# Substitutions in an antibody Fv modelled against a DUF2218 protein

The starting design was an antibody Fv positioned against the strands and loops of a DUF2218 domain-containing protein from Alphaproteobacteria. Every structure and binding outcome described here was computed, not measured.

Target sequence: MNPAQSDVATPHASRYLSQLLKHFAHKLPVEMEEGSGRIAFPAGVCSLAAEPDVLHMRVDAVDDAECGRLMNVVERHLVRFAFRETLSVDWRTAAWSTEP

Starting design: VH: EVQLVESGGGLVQPGGSLRLSCAASGFTSRHDSIHWVRQSPGKGLEWVARIKIGNGATRYADSVKGRFTISADTSKNTAYLQMNSLRAEDTAIYYCSRVPGLRYPNFEYWGQGTLVTVSS VL: DIQMTQSPILLSASVGDRVTITCRASQDIRVVLAWYQQRTNGSPRLLIYSASRLLSGVPSRFSGSRSGTDFTLTISSLQPEDIADYYCQQGLRHPLTFGAGTKVEIK

Backbone model:
Amino acid sequence: MNPAQSDVATPHASRYLSQLLKHFAHKLPVEMEEGSGRIAFPAGVCSLAAEPDVLHMRVDAVDDAECGRLMNVVERHLVRFAFRETLSVDWRTAAWSTEP
Amino acid sequence: EVQLVESGGGLVQPGGSLRLSCAASGFTSRHDSIHWVRQSPGKGLEWVARIKIGNGATRYADSVKGRFTISADTSKNTAYLQMNSLRAEDTAIYYCSRVPGLRYPNFEYWGQGTLVTVSS
Amino acid sequence: DIQMTQSPILLSASVGDRVTITCRASQDIRVVLAWYQQRTNGSPRLLIYSASRLLSGVPSRFSGSRSGTDFTLTISSLQPEDIADYYCQQGLRHPLTFGAGTKVEIK
Repeated sequence: MNPAQSDVATPHASRYLSQLLKHFAHKLPVEMEEGSGRIAFPAGVCSLAAEPDVLHMRVDAVDDAECGRLMNVVERHLVRFAFRETLSVDWRTAAWSTEP
Repeated sequence: EVQLVESGGGLVQPGGSLRLSCAASGFTSRHDSIHWVRQSPGKGLEWVARIKIGNGATRYADSVKGRFTISADTSKNTAYLQMNSLRAEDTAIYYCSRVPGLRYPNFEYWGQGTLVTVSS
Repeated sequence: DIQMTQSPILLSASVGDRVTITCRASQDIRVVLAWYQQRTNGSPRLLIYSASRLLSGVPSRFSGSRSGTDFTLTISSLQPEDIADYYCQQGLRHPLTFGAGTKVEIK
């Protein structure tokens, strides 16, 4: 999968977005805007957007192996922050173009 | 297929105003954005402004801040660039481009452009 | 602002040659680099995103690579239809910035 996307159902999407962005900002470039953000990893980018009941996550990487690594990194941190609930994190191949 | 059509360019005197339009395909997320990029012989390709569709959040290049205003009408799938206090250095072909909300800004879809000429 | 320094400004080569265009970022932009082709009287066309990812429908003779803040667009075997201007663009930080361009021509 590359790019990969996951749409995680949770009523706490905005909180998890903030926690993910703040955590990675210690070591990596992070762009933070209202309700969205991007984390610039060495070999890829994780893009995040929060809606009231869903956290959207997308990973773009230089190759499939790096994409897989980034998916795992982001998922592990999300699951750790979500210690009070069980999240279903399902990744799928994302189209480069989002034109329906 | 994504389509983008720019319009509203023309010849205007320094200090004048123009309003550009960008008719775009329908938006799929409140985090989608429309960008304006201009191209001139002196400065090449230059990013001008961006608006996020859902919340109207804008960003501007320093060269146009205070003079240009980007806006959108989501019911018409159209973005606008109001250009005031135009200067000779604003002469360029103006392109619009749509960026889906979860993607970092790179410009897959470009219109054909609209020419703005600022001359006495 | 992140400056994108592109070289050469003009590249003359023969059909079949391997050609290389270089773009250097003034700051670390990670992999957030795109390459565009623009033919005469045309709009820019995205070729490569994320430094090395080829857009669907772009010929496989095009490739991109990164070494630190140095980025390279390579055409493995130049074709007549590759006569165009080429631009790099960083998308990591606002304002978004482009290289000044490289004109590729057949000698």

HC and LC mark the binder's heavy and light chains, each numbered sequentially rather than by an antibody scheme.

In the starting model, HC R50, K52 and R59 formed salt bridges with target E33. HC L102 lay across the target's strands, its backbone hydrogen-bonded to target S47. HC R103 and N106 joined LC Y49 and L55 around target W96, while LC R30 rested on target P29, A40 and F41.

## 1. HC R30Y + LC V31W

HC R30Y + LC V31W was strongly disfavored by the calculation. The arginine had formed a salt bridge with target E51, and the valine had fitted against target A43, G44 and V62. Tryptophan may have crowded that site, but the candidate could not be placed reliably, leaving the cause uncertain.

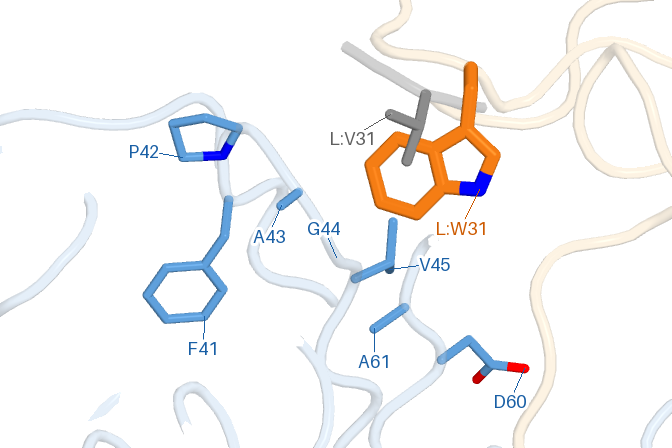
LC V31W near target A43 and G44, with the old side chain gray, the new one orange and target residues blue. Only one of the repeated predictions is pictured each time, with dashes for its possible hydrogen bonds; the text follows the consensus of the predictions, so the two can differ.

## 2. HC R98K + LC R30I

Predicted binding was essentially unchanged by HC R98K + LC R30I, so the starting design stayed. Lysine lost the salt bridge to target E99. Isoleucine gave up a hydrogen bond to the target A40 backbone and lay against target A40, A43 and G44. New contacts elsewhere, with target D60 and R38, may have compensated.

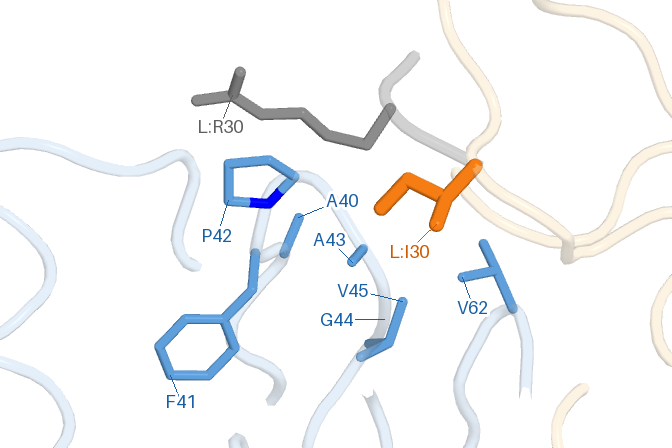
LC R30I beside target A40, A43 and G44.

## 3. HC A57I + HC Y104W

HC A57I + HC Y104W was predicted to strengthen binding and became the best design so far. Tryptophan kept tyrosine's contacts with target R38 and V45, extended to target I39 and A40, and hydrogen-bonded to target S47. Isoleucine grazed target E34, where alanine had made no lasting contact. Broader packing may have helped, but neither substitution was tested alone.

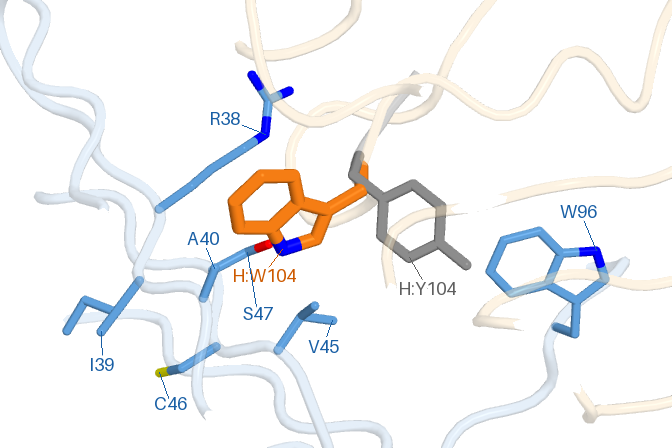
HC Y104W among target R38, I39, A40, V45 and S47.

## 4. HC R30P + HC L102I

The calculation was indifferent to HC R30P + HC L102I, and neither was kept. Proline removed the salt bridge to target E51, suggesting that this bridge was dispensable. Isoleucine, similar to leucine in size and hydrophobicity, preserved the backbone hydrogen bond to target S47 and most of the surrounding packing.

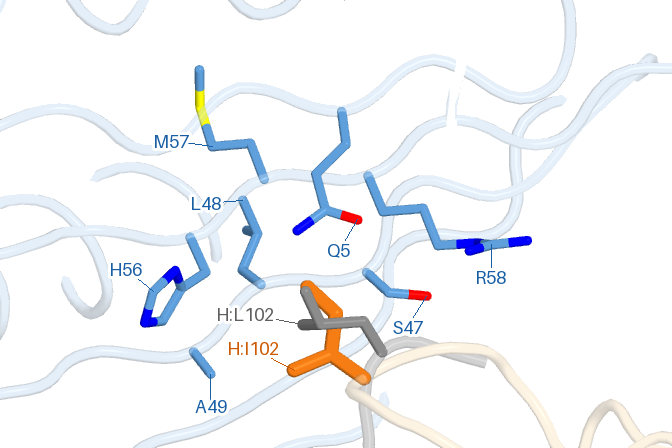
HC L102I beside target S47, L48, H56 and R58.

## 5. HC R59L + LC S50K

HC R59L + LC S50K was predicted to destabilize the complex severely. Leucine could not replace arginine's salt bridges to target E31 and E33. Lysine, despite its complementary charge, may have been too long for the spot where serine had hydrogen-bonded to target D60. No dependable arrangement emerged to test either explanation.

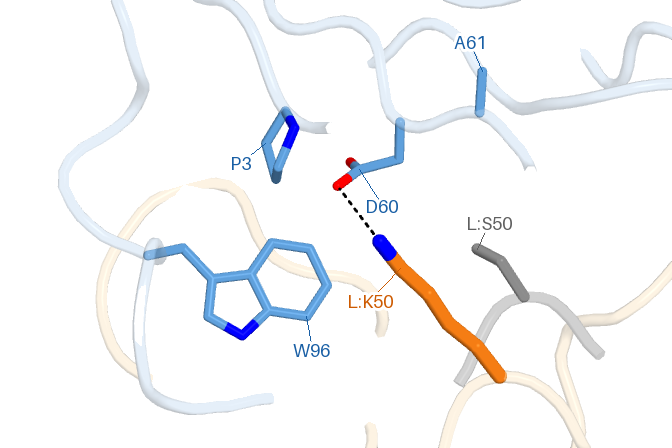
LC S50K near target D60, A61 and W96.

## 6. LC S52N + LC H94Y

With LC S52N + LC H94Y, predicted stability hardly moved, and the pair was dropped. Asparagine turned a glancing contact with target V62 into packing and a hydrogen bond to its backbone. Tyrosine met target E31 more fully than histidine had. These added contacts did not account for the flat result.

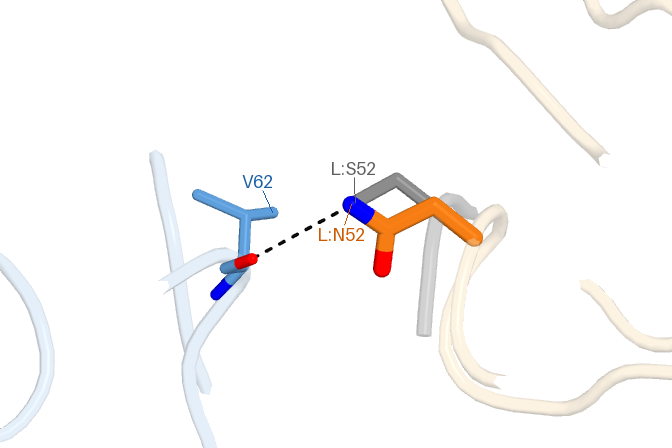
LC S52N next to target V62.

## 7. HC P105E + LC Y49E

HC P105E + LC Y49E was neither favored nor disfavored by the calculation and was not retained. HC E105 formed a salt bridge with target R38, which proline had simply rested against, and LC E49 kept contact with target W96. However, the new carboxylates approached target E31 and D60, respectively, so repulsion may have offset the attraction.

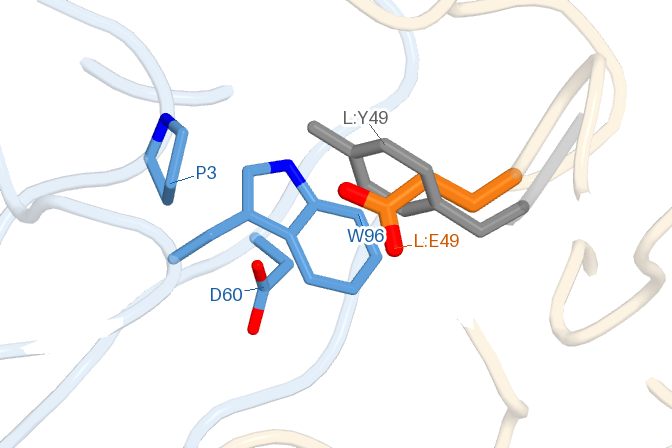
LC Y49E near target D60 and W96.

## 8. HC L102S + HC P105R

The calculation heavily disfavored HC L102S + HC P105R. Serine removed a hydrophobic side chain that had covered target S47 to A49, H56 and R58. Arginine introduced positive charge where proline had met target R38. Either could have hurt, but the model was too uncertain to reveal new contacts.

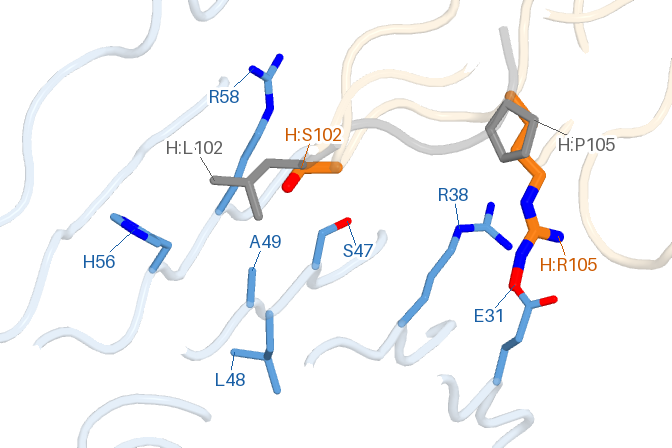
HC L102S + HC P105R with target R38, S47, H56 and R58.

## 9. HC R30Y + HC P105R

HC R30Y + HC P105R was predicted to weaken binding. Tyrosine lost the salt bridge to target E51 and found no stable partner. HC R105 paired with target E31 but pressed against the like-charged target R38. Together with candidate 7, this suggested that either charge at HC 105 met both attraction and repulsion.

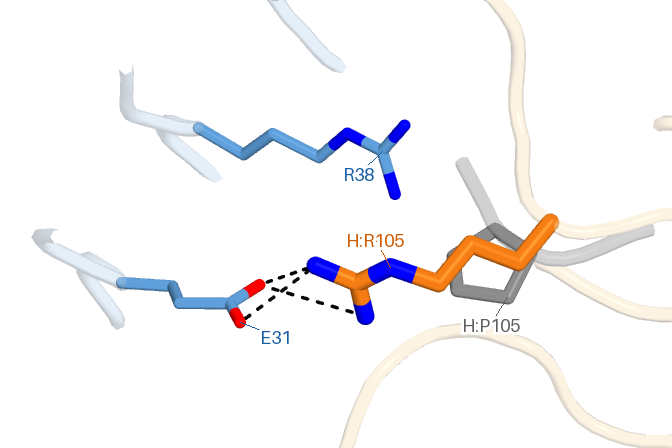
HC P105R near target E31 and R38.

## 10. HC P100L + HC W104S

HC P100L + HC W104S was predicted to stabilize the complex, and both substitutions entered the best design so far. Leucine brushed target S97, T98 and E99, where proline had had no consistent contact. Serine surrendered most of tryptophan's packing, while the LC G91 backbone gained a hydrogen bond to target R38. The smaller side chain may have let the loops settle differently, though the contacts did not clearly explain the gain.

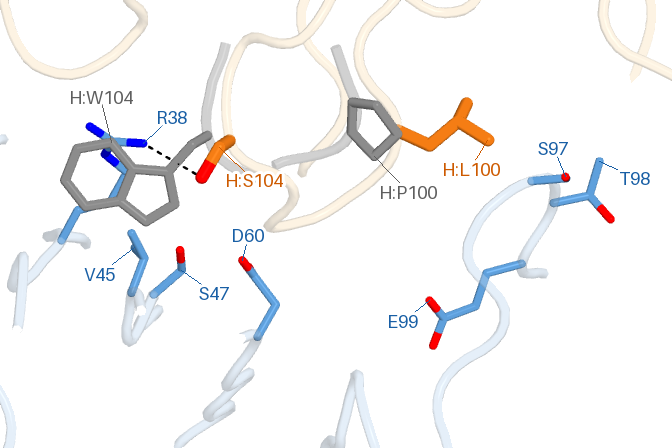
HC P100L + HC W104S with target R38, V45, D60 and S97 to E99.

## 11. LC R30Y

LC R30Y alone was favored by the calculation and was carried forward. Arginine had contacted target P29 and A40, whereas tyrosine lay against target P29, F41 and P42. An aromatic ring probably suited this nonpolar patch of proline and phenylalanine better than a flexible, charged side chain did.

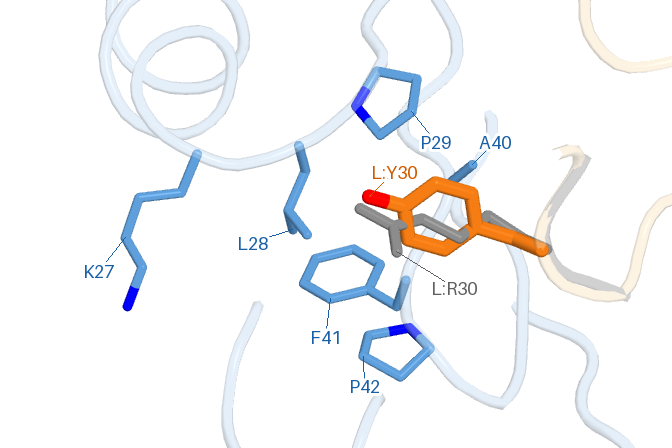
LC R30Y beside target P29, F41 and P42.

## 12. HC R30H + HC L102G

Predicted binding weakened sharply with HC R30H + HC L102G. Histidine maintained contact with target E51 and added a hydrogen bond. Glycine retained the backbone hydrogen bond to target S47 but lost leucine's packing against target S47, H56 and R58. Read alongside candidates 4 and 8, this pointed to a need for hydrophobic bulk at HC 102.

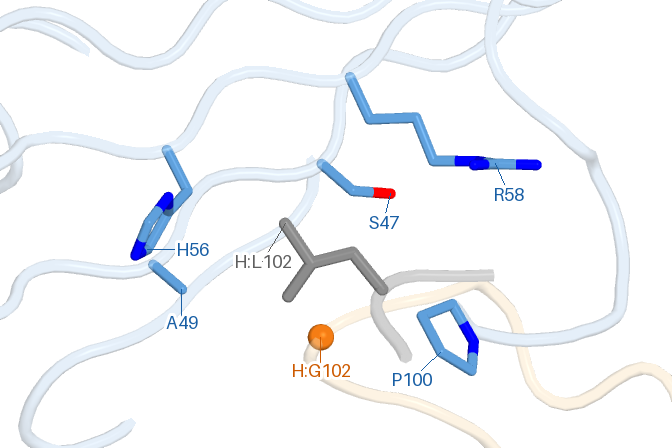
HC L102G facing target S47, H56 and R58.

## 13. HC K52Y + HC R103S

HC K52Y + HC R103S was predicted to destabilize the complex greatly. Lysine had formed a salt bridge with target E33 and a hydrogen bond with target S36. Arginine had lain along target R58 and W96 and hydrogen-bonded to the backbone of target A95 and W96. Neither replacement engaged the target consistently, so either loss could have been responsible.

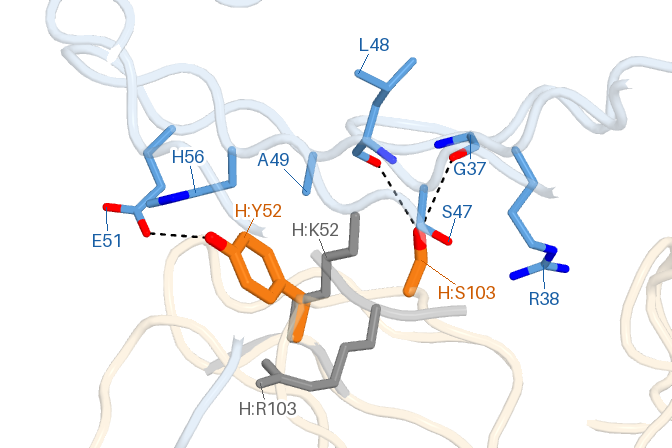
HC K52Y + HC R103S near target R38 and S47, with the old binder superimposed on the new pose.

## 14. LC H94F

LC H94F made no appreciable difference to predicted binding and was not adopted. Phenylalanine could not reproduce histidine's hydrogen bond to target E31 and only skimmed that residue. Neighboring LC R93 gained a salt bridge to the same glutamate, perhaps making up the loss.

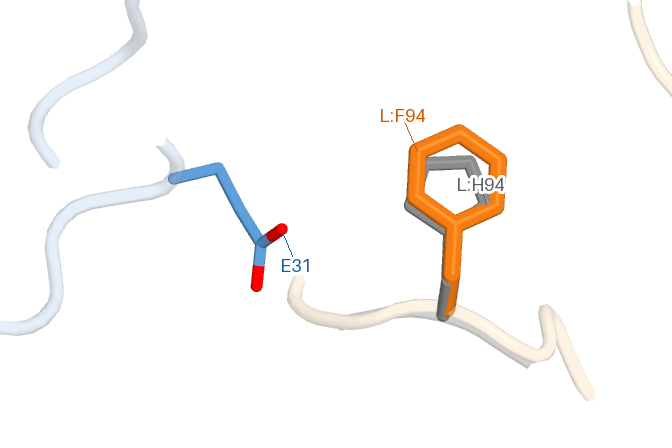
LC H94F next to target E31.

## 15. HC R103G + LC Y30E

The calculation strongly disfavored HC R103G + LC Y30E. Glycine lost arginine's hold on target A95 and W96, and adjacent HC L102 lost its hydrogen bond to target S47. Glutamate still touched target P29, F41 and P42, but placed a charge against that nonpolar surface. Both substitutions plausibly contributed.

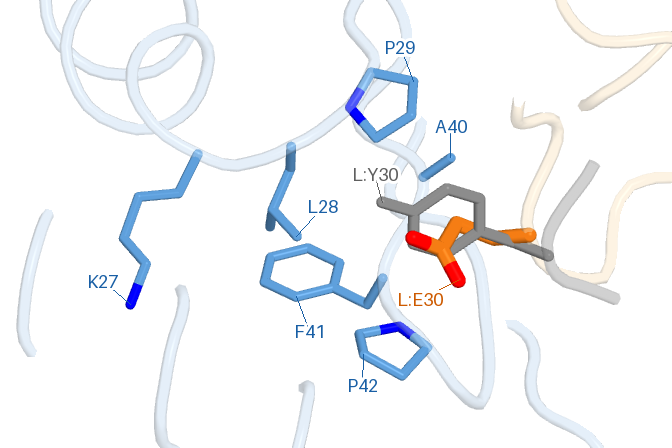
LC Y30E beside target P29, A40, F41 and P42.

## The final design and what the target wants

Candidate 11 was the best overall, with a confidently modelled interface and much stronger predicted binding than the start. Its net substitutions were HC A57I + HC P100L + HC Y104S + LC R30Y.

Final design: VH: EVQLVESGGGLVQPGGSLRLSCAASGFTSRHDSIHWVRQSPGKGLEWVARIKIGNGITRYADSVKGRFTISADTSKNTAYLQMNSLRAEDTAIYYCSRVLGLRSPNFEYWGQGTLVTVSS VL: DIQMTQSPILLSASVGDRVTITCRASQDIYVVLAWYQQRTNGSPRLLIYSASRLLSGVPSRFSGSRSGTDFTLTISSLQPEDIADYYCQQGLRHPLTFGAGTKVEIK

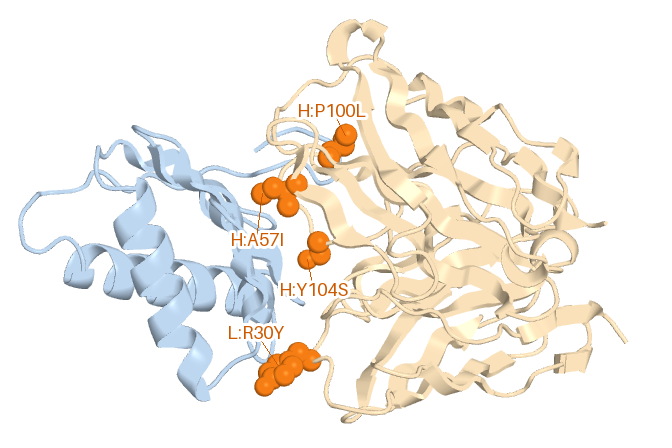
The whole final complex, with the target pale blue, the binder pale orange and side chains that differ from the start as orange spheres.

The predictions favor an aromatic ring at LC 30 against target P29, F41 and P42, the only gain traced to a single substitution. On the less direct evidence of paired substitutions, they favor leucine or isoleucine at HC 102, arginine at HC 103 reaching target A95 and W96, and positive side chains at HC 52 and 59 facing target E33.

HC 30 and LC 94 appear more tolerant, and HC 104 needed no large ring when HC 100 was leucine. The predictions argue against shrinking HC 102 or 103 and against removing the charges opposite target E33. More tentatively, they disfavor arginine at HC 105, tryptophan at LC 31 and lysine at LC 50.